Target, a DUF4890 domain-containing protein from a Flavobacteriales bacterium (possibly a single domain): MKKLIILGAFILTAGLLNAQTQTKKVNQRQKNQTTRIAKGAKSGELTKKETKQLARQQRDIRKTKRNAKADGVVTRKERAVIHQKQNAANRNIKRKKNNSRSRN

Starting minibinder, 81 residues: MDDDDDDDDDDELLDIAIAKVIQFNELFDDFDEEEENEKKQKKAEELLDAFVDVLSAIADGDSSAARKALKKLFDLFKSIS

Computed backbone of the complex, before any changes:
């Protein structure tokens, strides 16, 4: 019934996801956030000042990621801290775009 | 008499940086799709780091750092395409 699931390829892939993809979701989220910041700046939804604030927040996220990688292993606790910072960045992007629509 | 300082360059650099981050968005996805390819996973992360470097250098008003980060981004793009 589920004999294909016990193949070593599934077990090997699951192990690699835990060890090798430690920052992959972090990178995907950060790419999406930097793209949203850039698009908001281009459209005028974000001011120059707001763009600078959001960019500095992304730099802090990258610094946290690099510090975590310096040990050679990114722990689940370190990833959770990075994700918390990314959640805060996501709220800031949404909030500042809303404020831009209210301006003028 | 060189009064053409950073102001015009910063605006142009910002516009170029924004356009390239948007343009390179798909390129990140292309590399990131290949989960088992270590070289492409490293290229995806290098591309992202260049995005952050450009935006943060412009945020700091550091035109020299911004130009360097943009050149790195262009070099990554050329090596991929």

The site was a helical face rich in lysine and arginine, with a less charged patch at target Thr34, Thr35, Ala38 and Ala41. Binder helix 1 laid Ile18, Val21 and Ile22 against target Ala38, while helix 2 ran along target Arg59, Arg62 and Lys65. All structures were computed, and every binding outcome is a prediction from a modeled interface, not a measurement.

Asp9Glu moved predicted binding downward from the starting design. Neither acid held a steady target contact. Hydrogen bonds from binder Asn25 and Asp32 disappeared, but nothing at the mutated position explained the decline.

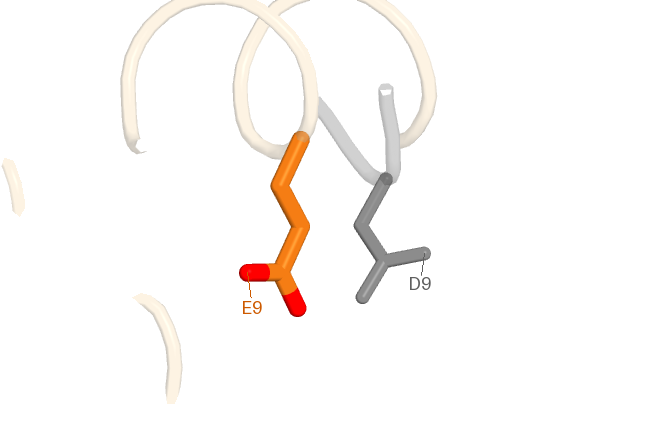
Asp9Glu, with no target residue near enough to draw; close-ups show old side chains in gray, new ones in orange and target residues in blue. These views use one predicted model apiece and draw its polar contacts as dashes; some don't hold up in repeat predictions, and the text doesn't count them.

The Gln41Glu/Glu45Asp variant lost much of its predicted affinity. Position 41 still only grazed the target, and Asp45 kept the salt bridges to target Lys65 and Lys69. The shorter acid may have pulled the helices out of position, as binder Asn25 and Phe28 lost contacts, but neither mutation was isolated.

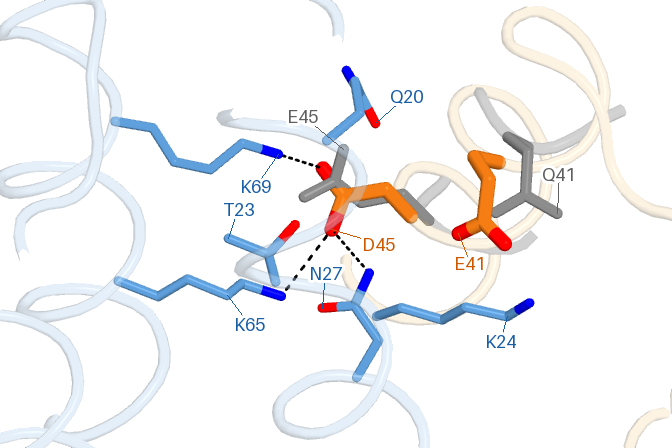
Gln41Glu and Glu45Asp with target Gln20, Lys24, Lys65 and Lys69.

For Asn25Gly/Glu38Phe, modeled affinity was severely compromised. Asn25 had hydrogen-bonded to target Lys31 and packed against it and Thr35; glycine, which also tends to weaken helices, scarcely reached either. Binder position 38 had little contact before or after, making the glycine the likelier cause.

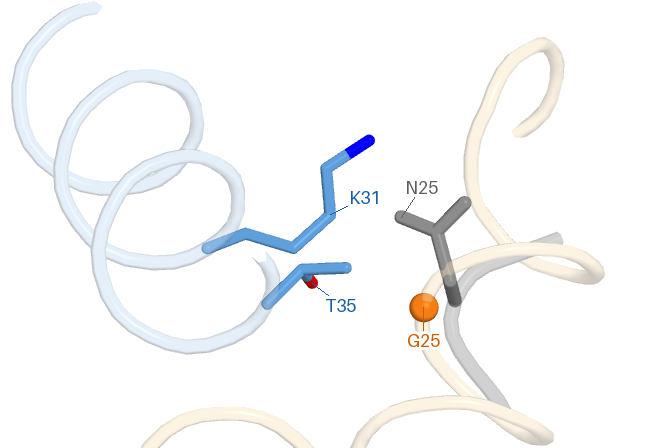
Asn25Gly with target Lys31 and Thr35.

Following Glu35Asp, predicted binding was reduced. The binder's loop glutamate had rested against target Lys24, whereas aspartate made no steady contact, and nearby binder Asp32 lost its salt bridge to that lysine. The charge was unchanged, so reach probably mattered.

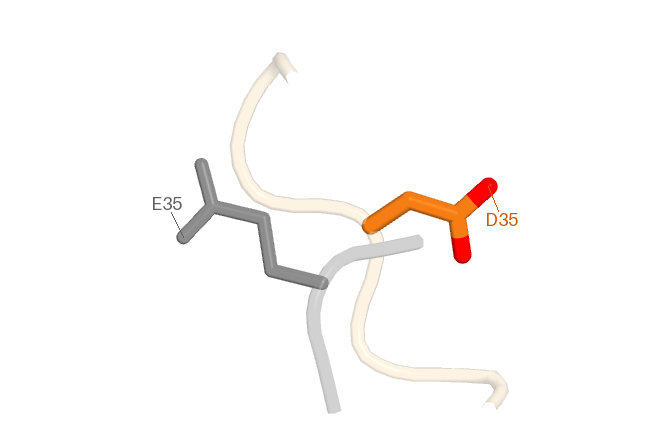
Glu35Asp, with the old binder laid onto the new pose and no target residue near enough to draw.

The Phe51Glu mutant was expected to bind more avidly than the starting design, and became the current lead. The ring had packed against target Lys31; the glutamate only brushed target Thr34. Binder Asp11 and Ile22 gained packing on target Lys48 and Lys42, respectively, while Phe28 exchanged packing for a backbone hydrogen bond to target Lys31. Glu51 formed no salt bridge, so the benefit may have come from general attraction to a basic face or from the helices settling differently.

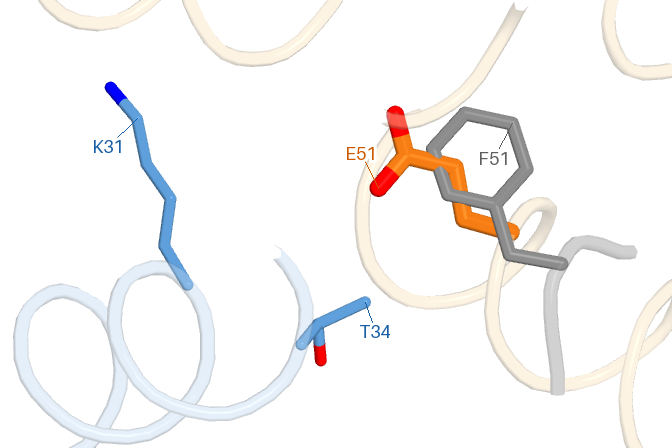
Phe51Glu with target Lys31 and Thr34.

With Ile22Pro/Leu48Ala, predicted binding went sharply downward. The pose shifted, and Pro22 met target Thr35 and Lys39 but lost Ala38 and Lys42. Binder Ala48 hardly reached target Asn27, Gln30 and Lys31, which leucine had covered. A proline-distorted helix and a gap at the interface were both plausible causes.

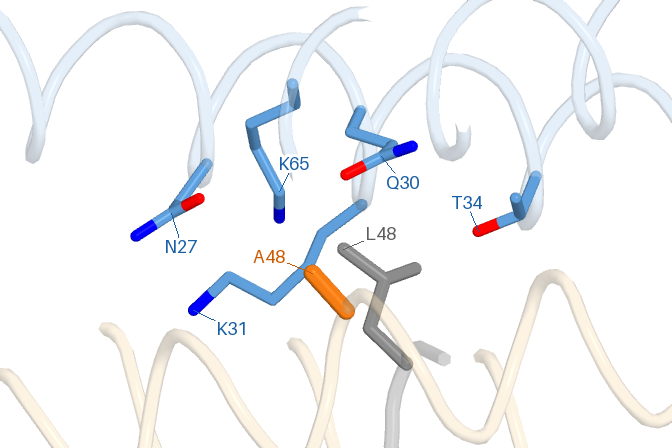
Leu48Ala with target Asn27, Gln30 and Lys31.

The Leu48Met variant roughly kept its predicted affinity and was not carried forward. Methionine retained only the packing on target Lys31, while binder Asp49 gained a hydrogen bond to target Gln30. Leucine's exact shape appeared dispensable.

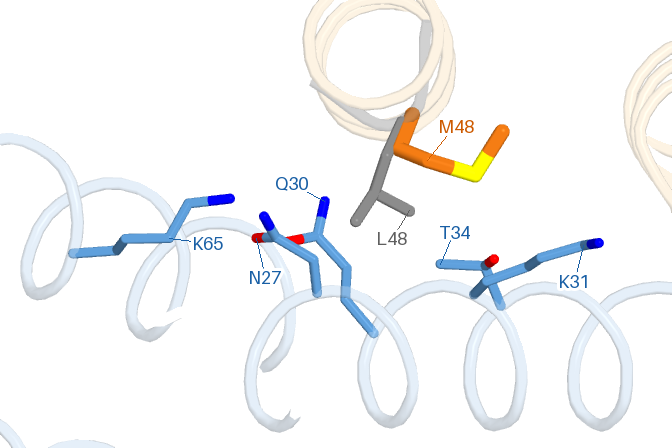
Leu48Met with target Asn27, Gln30 and Lys31.

Modeled affinity for Phe28Glu was badly compromised, and no reliable pose emerged. In the current lead, Phe28 had bonded to target Lys31 through its backbone, which glutamate could also supply, so the contacts did not explain the result. The ring may have supported the binder's own fold.

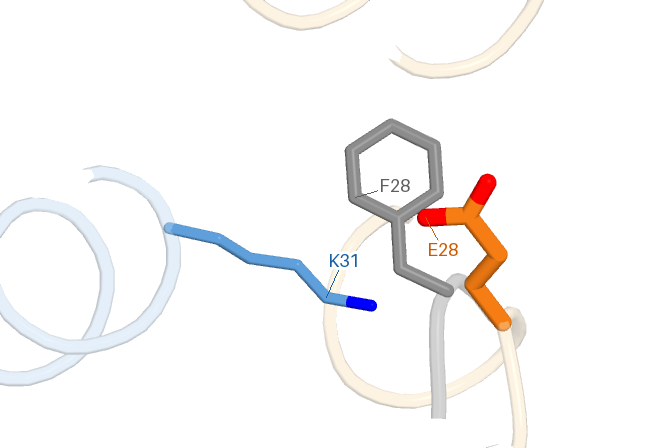
Phe28Glu laid onto the earlier design's pose, with target Lys31.

After Asp11Phe/Gln41Met, predicted binding was greatly reduced. Phe11 still packed against target Lys48 but could not keep the salt bridge, and Met41 lay against target Gln20 instead of Lys24. Both mutations put hydrophobic groups where polar ones had met lysines, probably a poor exchange, though their effects were not separated.

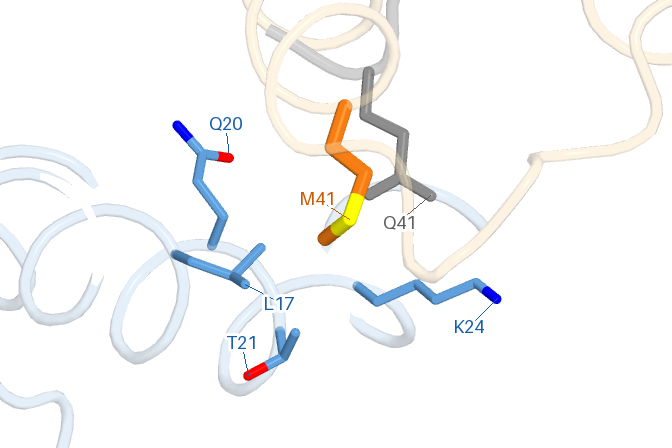
Gln41Met with target Leu17, Gln20, Thr21 and Lys24.

The Leu48Asn/Val52Ile mutant was expected to bind more avidly than the current lead, and replaced it, retaining Glu51. Asn48 gave up target Asn27, kept Gln30 and Lys31, and added a hydrogen bond to Thr34. Ile52 extended valine's packing on target Gln58 and Arg59 to Gln30 and Arg62. An amide suits a threonine hydroxyl, and a larger hydrophobic group can cover the aliphatic stems of long polar side chains; either or both could have helped.

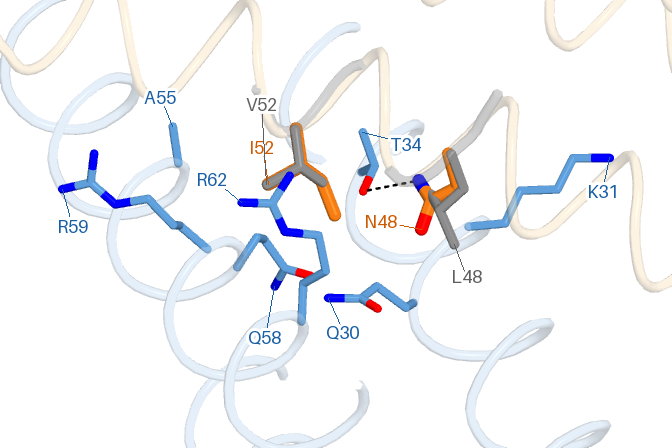
Leu48Asn and Val52Ile with target Gln30, Lys31, Thr34, Gln58, Arg59 and Arg62.

Asp10Glu/Asn25Gln sent predicted binding steeply downward. Glu10 gained a salt bridge to target Lys52, and Gln25 kept both the packing on target Lys31 and the hydrogen bond to Thr35 that Asn25 made in the current lead. Binder Asn48 lost its packing on target Gln30, but the contacts hardly accounted for so large a drop.

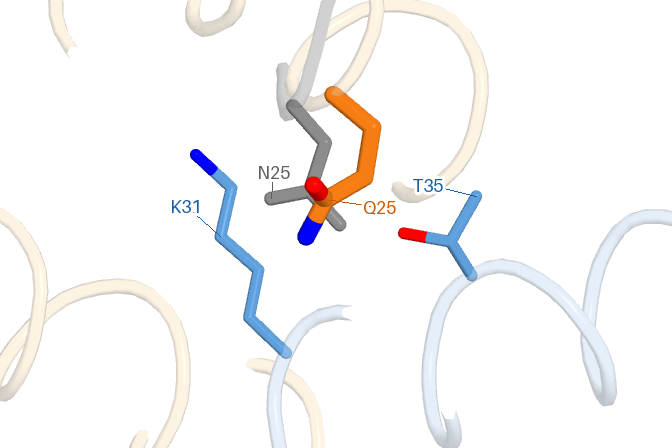
Asn25Gln with target Lys31 and Thr35.

The Asp49Glu variant held about the same predicted affinity, leaving the current lead in place. Glutamate kept the packing on target Arg62 and the salt bridge to Lys65, and added a bridge to Arg62. That arginine already paired with binder Asp53, perhaps leaving little to gain.

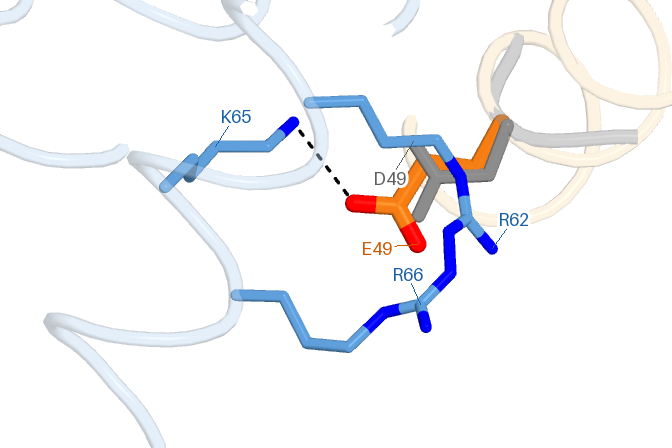
Asp49Glu with target Arg62, Lys65 and Arg66.

For Ile22Met/Ile52Ala, modeled affinity was heavily compromised, and the binder could not be placed with confidence. Ile22 had covered target Ala38, Lys39 and Lys42, and Ile52 had covered target Gln30, Gln58, Arg59 and Arg62. Making one flexible and truncating the other may have loosened both helices at once.

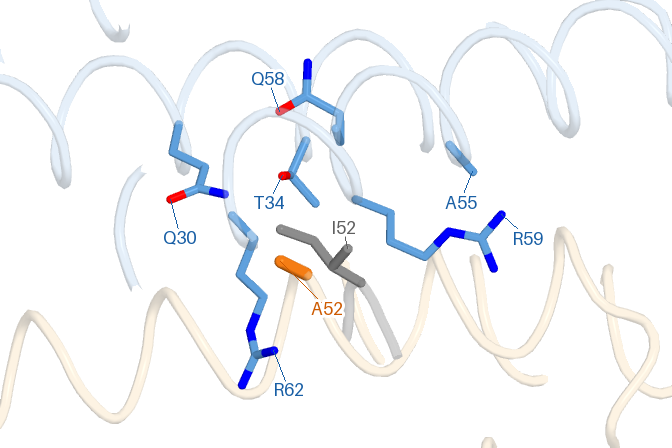
Ile52Ala with target Gln30, Gln58, Arg59 and Arg62.

Following Leu14Tyr/Ser56Asp, predicted binding fell markedly. Tyr14 added target Ala41 to its contact with Lys48, and Asp56 replaced serine's packing on target Arg59 with salt bridges to Arg56 and Arg59. However, binder Ile18 lost target Ala41 and binder Ile22 lost target Lys42. The bulky ring may have displaced helix 1, although aspartate, a poor helix former, could also have contributed.

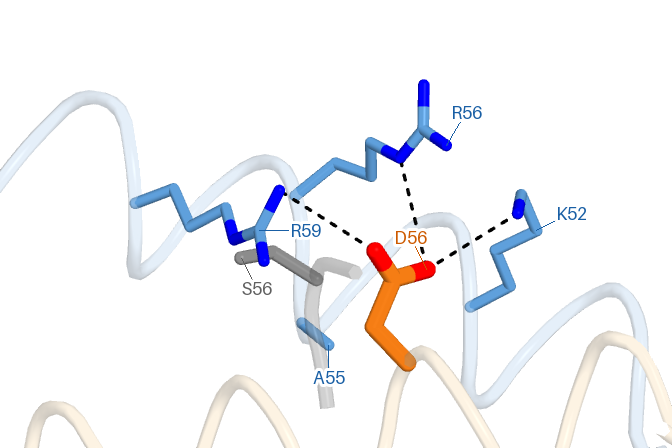
Ser56Asp with target Lys52, Ala55, Arg56 and Arg59.

The Ile52Gln/Ala59Gly mutant was expected to bind far less avidly than the current lead. Gln52 hydrogen-bonded to target Thr34 but, of isoleucine's packing partners, kept only Arg62. Gly59 lost alanine's packing on target Lys52 and Arg56 and its backbone hydrogen bond to Arg56. The new polar contact apparently could not offset the losses at these positions.

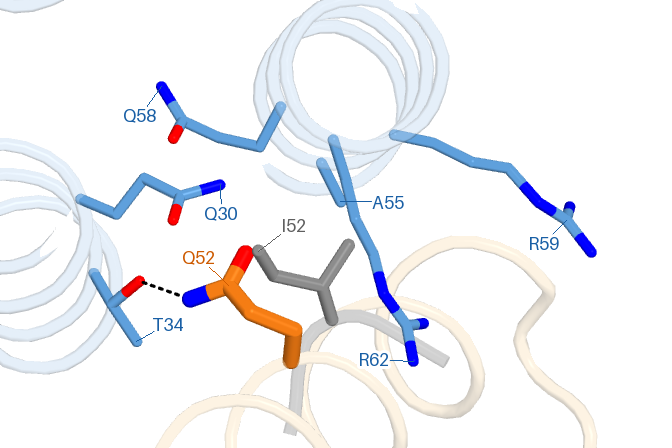
Ile52Gln with target Gln30, Thr34, Gln58, Arg59 and Arg62.

With Asp11His/Asn25Thr, predicted binding moved far downward. His11 packed against target Lys48 and hydrogen-bonded to it, but removed a negative charge. Thr25 touched target Lys31 and Thr35 without asparagine's hydrogen bond to the latter. Either change could have been costly.

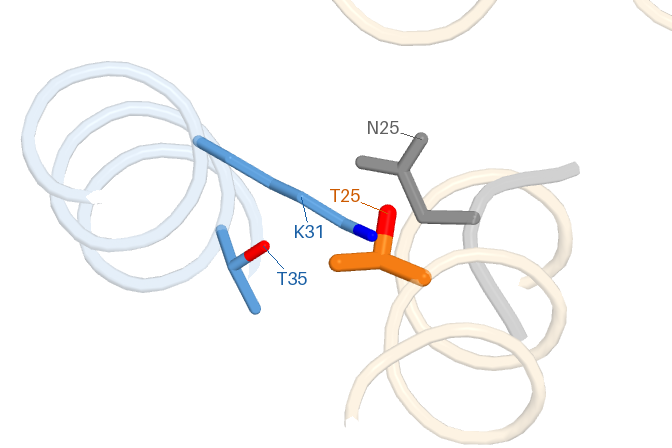
Asn25Thr with target Lys31 and Thr35.

The Asn25Ser variant lost a large share of its predicted affinity. Serine packed only against target Thr35, giving up the hydrogen bond to it and the packing on Lys31, and binder Asp29 lost its salt bridge to target Lys31. This isolated mutation suggested that asparagine's length and amide together fitted the spot, consistent with the paired glycine, glutamine and threonine variants.

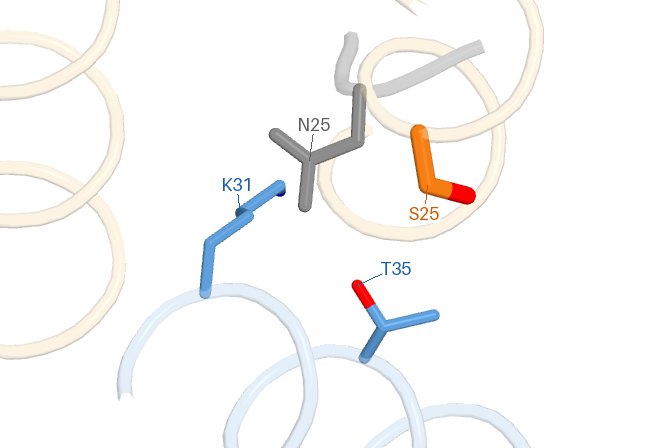
Asn25Ser with target Lys31 and Thr35.

The best design carried Phe51Glu, Leu48Asn and Val52Ile. It had a confidently modeled interface and was predicted to bind far better than the starting design.

Final sequence: MDDDDDDDDDDELLDIAIAKVIQFNELFDDFDEEEENEKKQKKAEELNDAEIDVLSAIADGDSSAARKALKKLFDLFKSIS

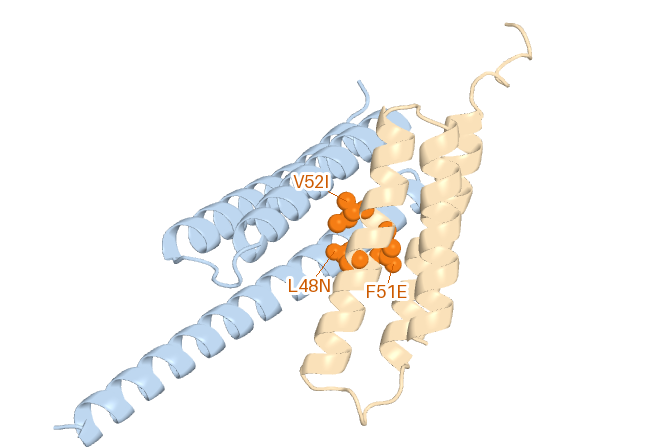
The final complex, with the target in pale blue, the binder in pale orange and side chains that differ from the start as orange spheres.

The predictions favored aliphatic packing surrounded by polar and acidic side chains. On binder helix 1, Ile18, Val21 and Ile22 covered the area around target Ala38, and Asn25 bridged target Lys31 and Thr35. On helix 2, the preferred pair was a small amide at 48, bonded to target Thr34, and isoleucine at 52, against target Gln30, Gln58, Arg59 and Arg62. Glutamate was favored over phenylalanine at binder position 51, and either acid served at 49. Binder Asp15, Asp29, Glu45, Asp53 and Asp60 paired with the surrounding lysines and arginines.

The predictions argued against shortening binder Asn25 or Glu35, and against an acid in place of Phe28. Less certainly, because these came in pairs, they disfavored proline or glycine in the contact helices, a small or polar residue at 52, a bulky ring at 14 and removal of the acid at 11. Extra salt bridges alone did not reliably improve predicted binding, even on this strongly basic target.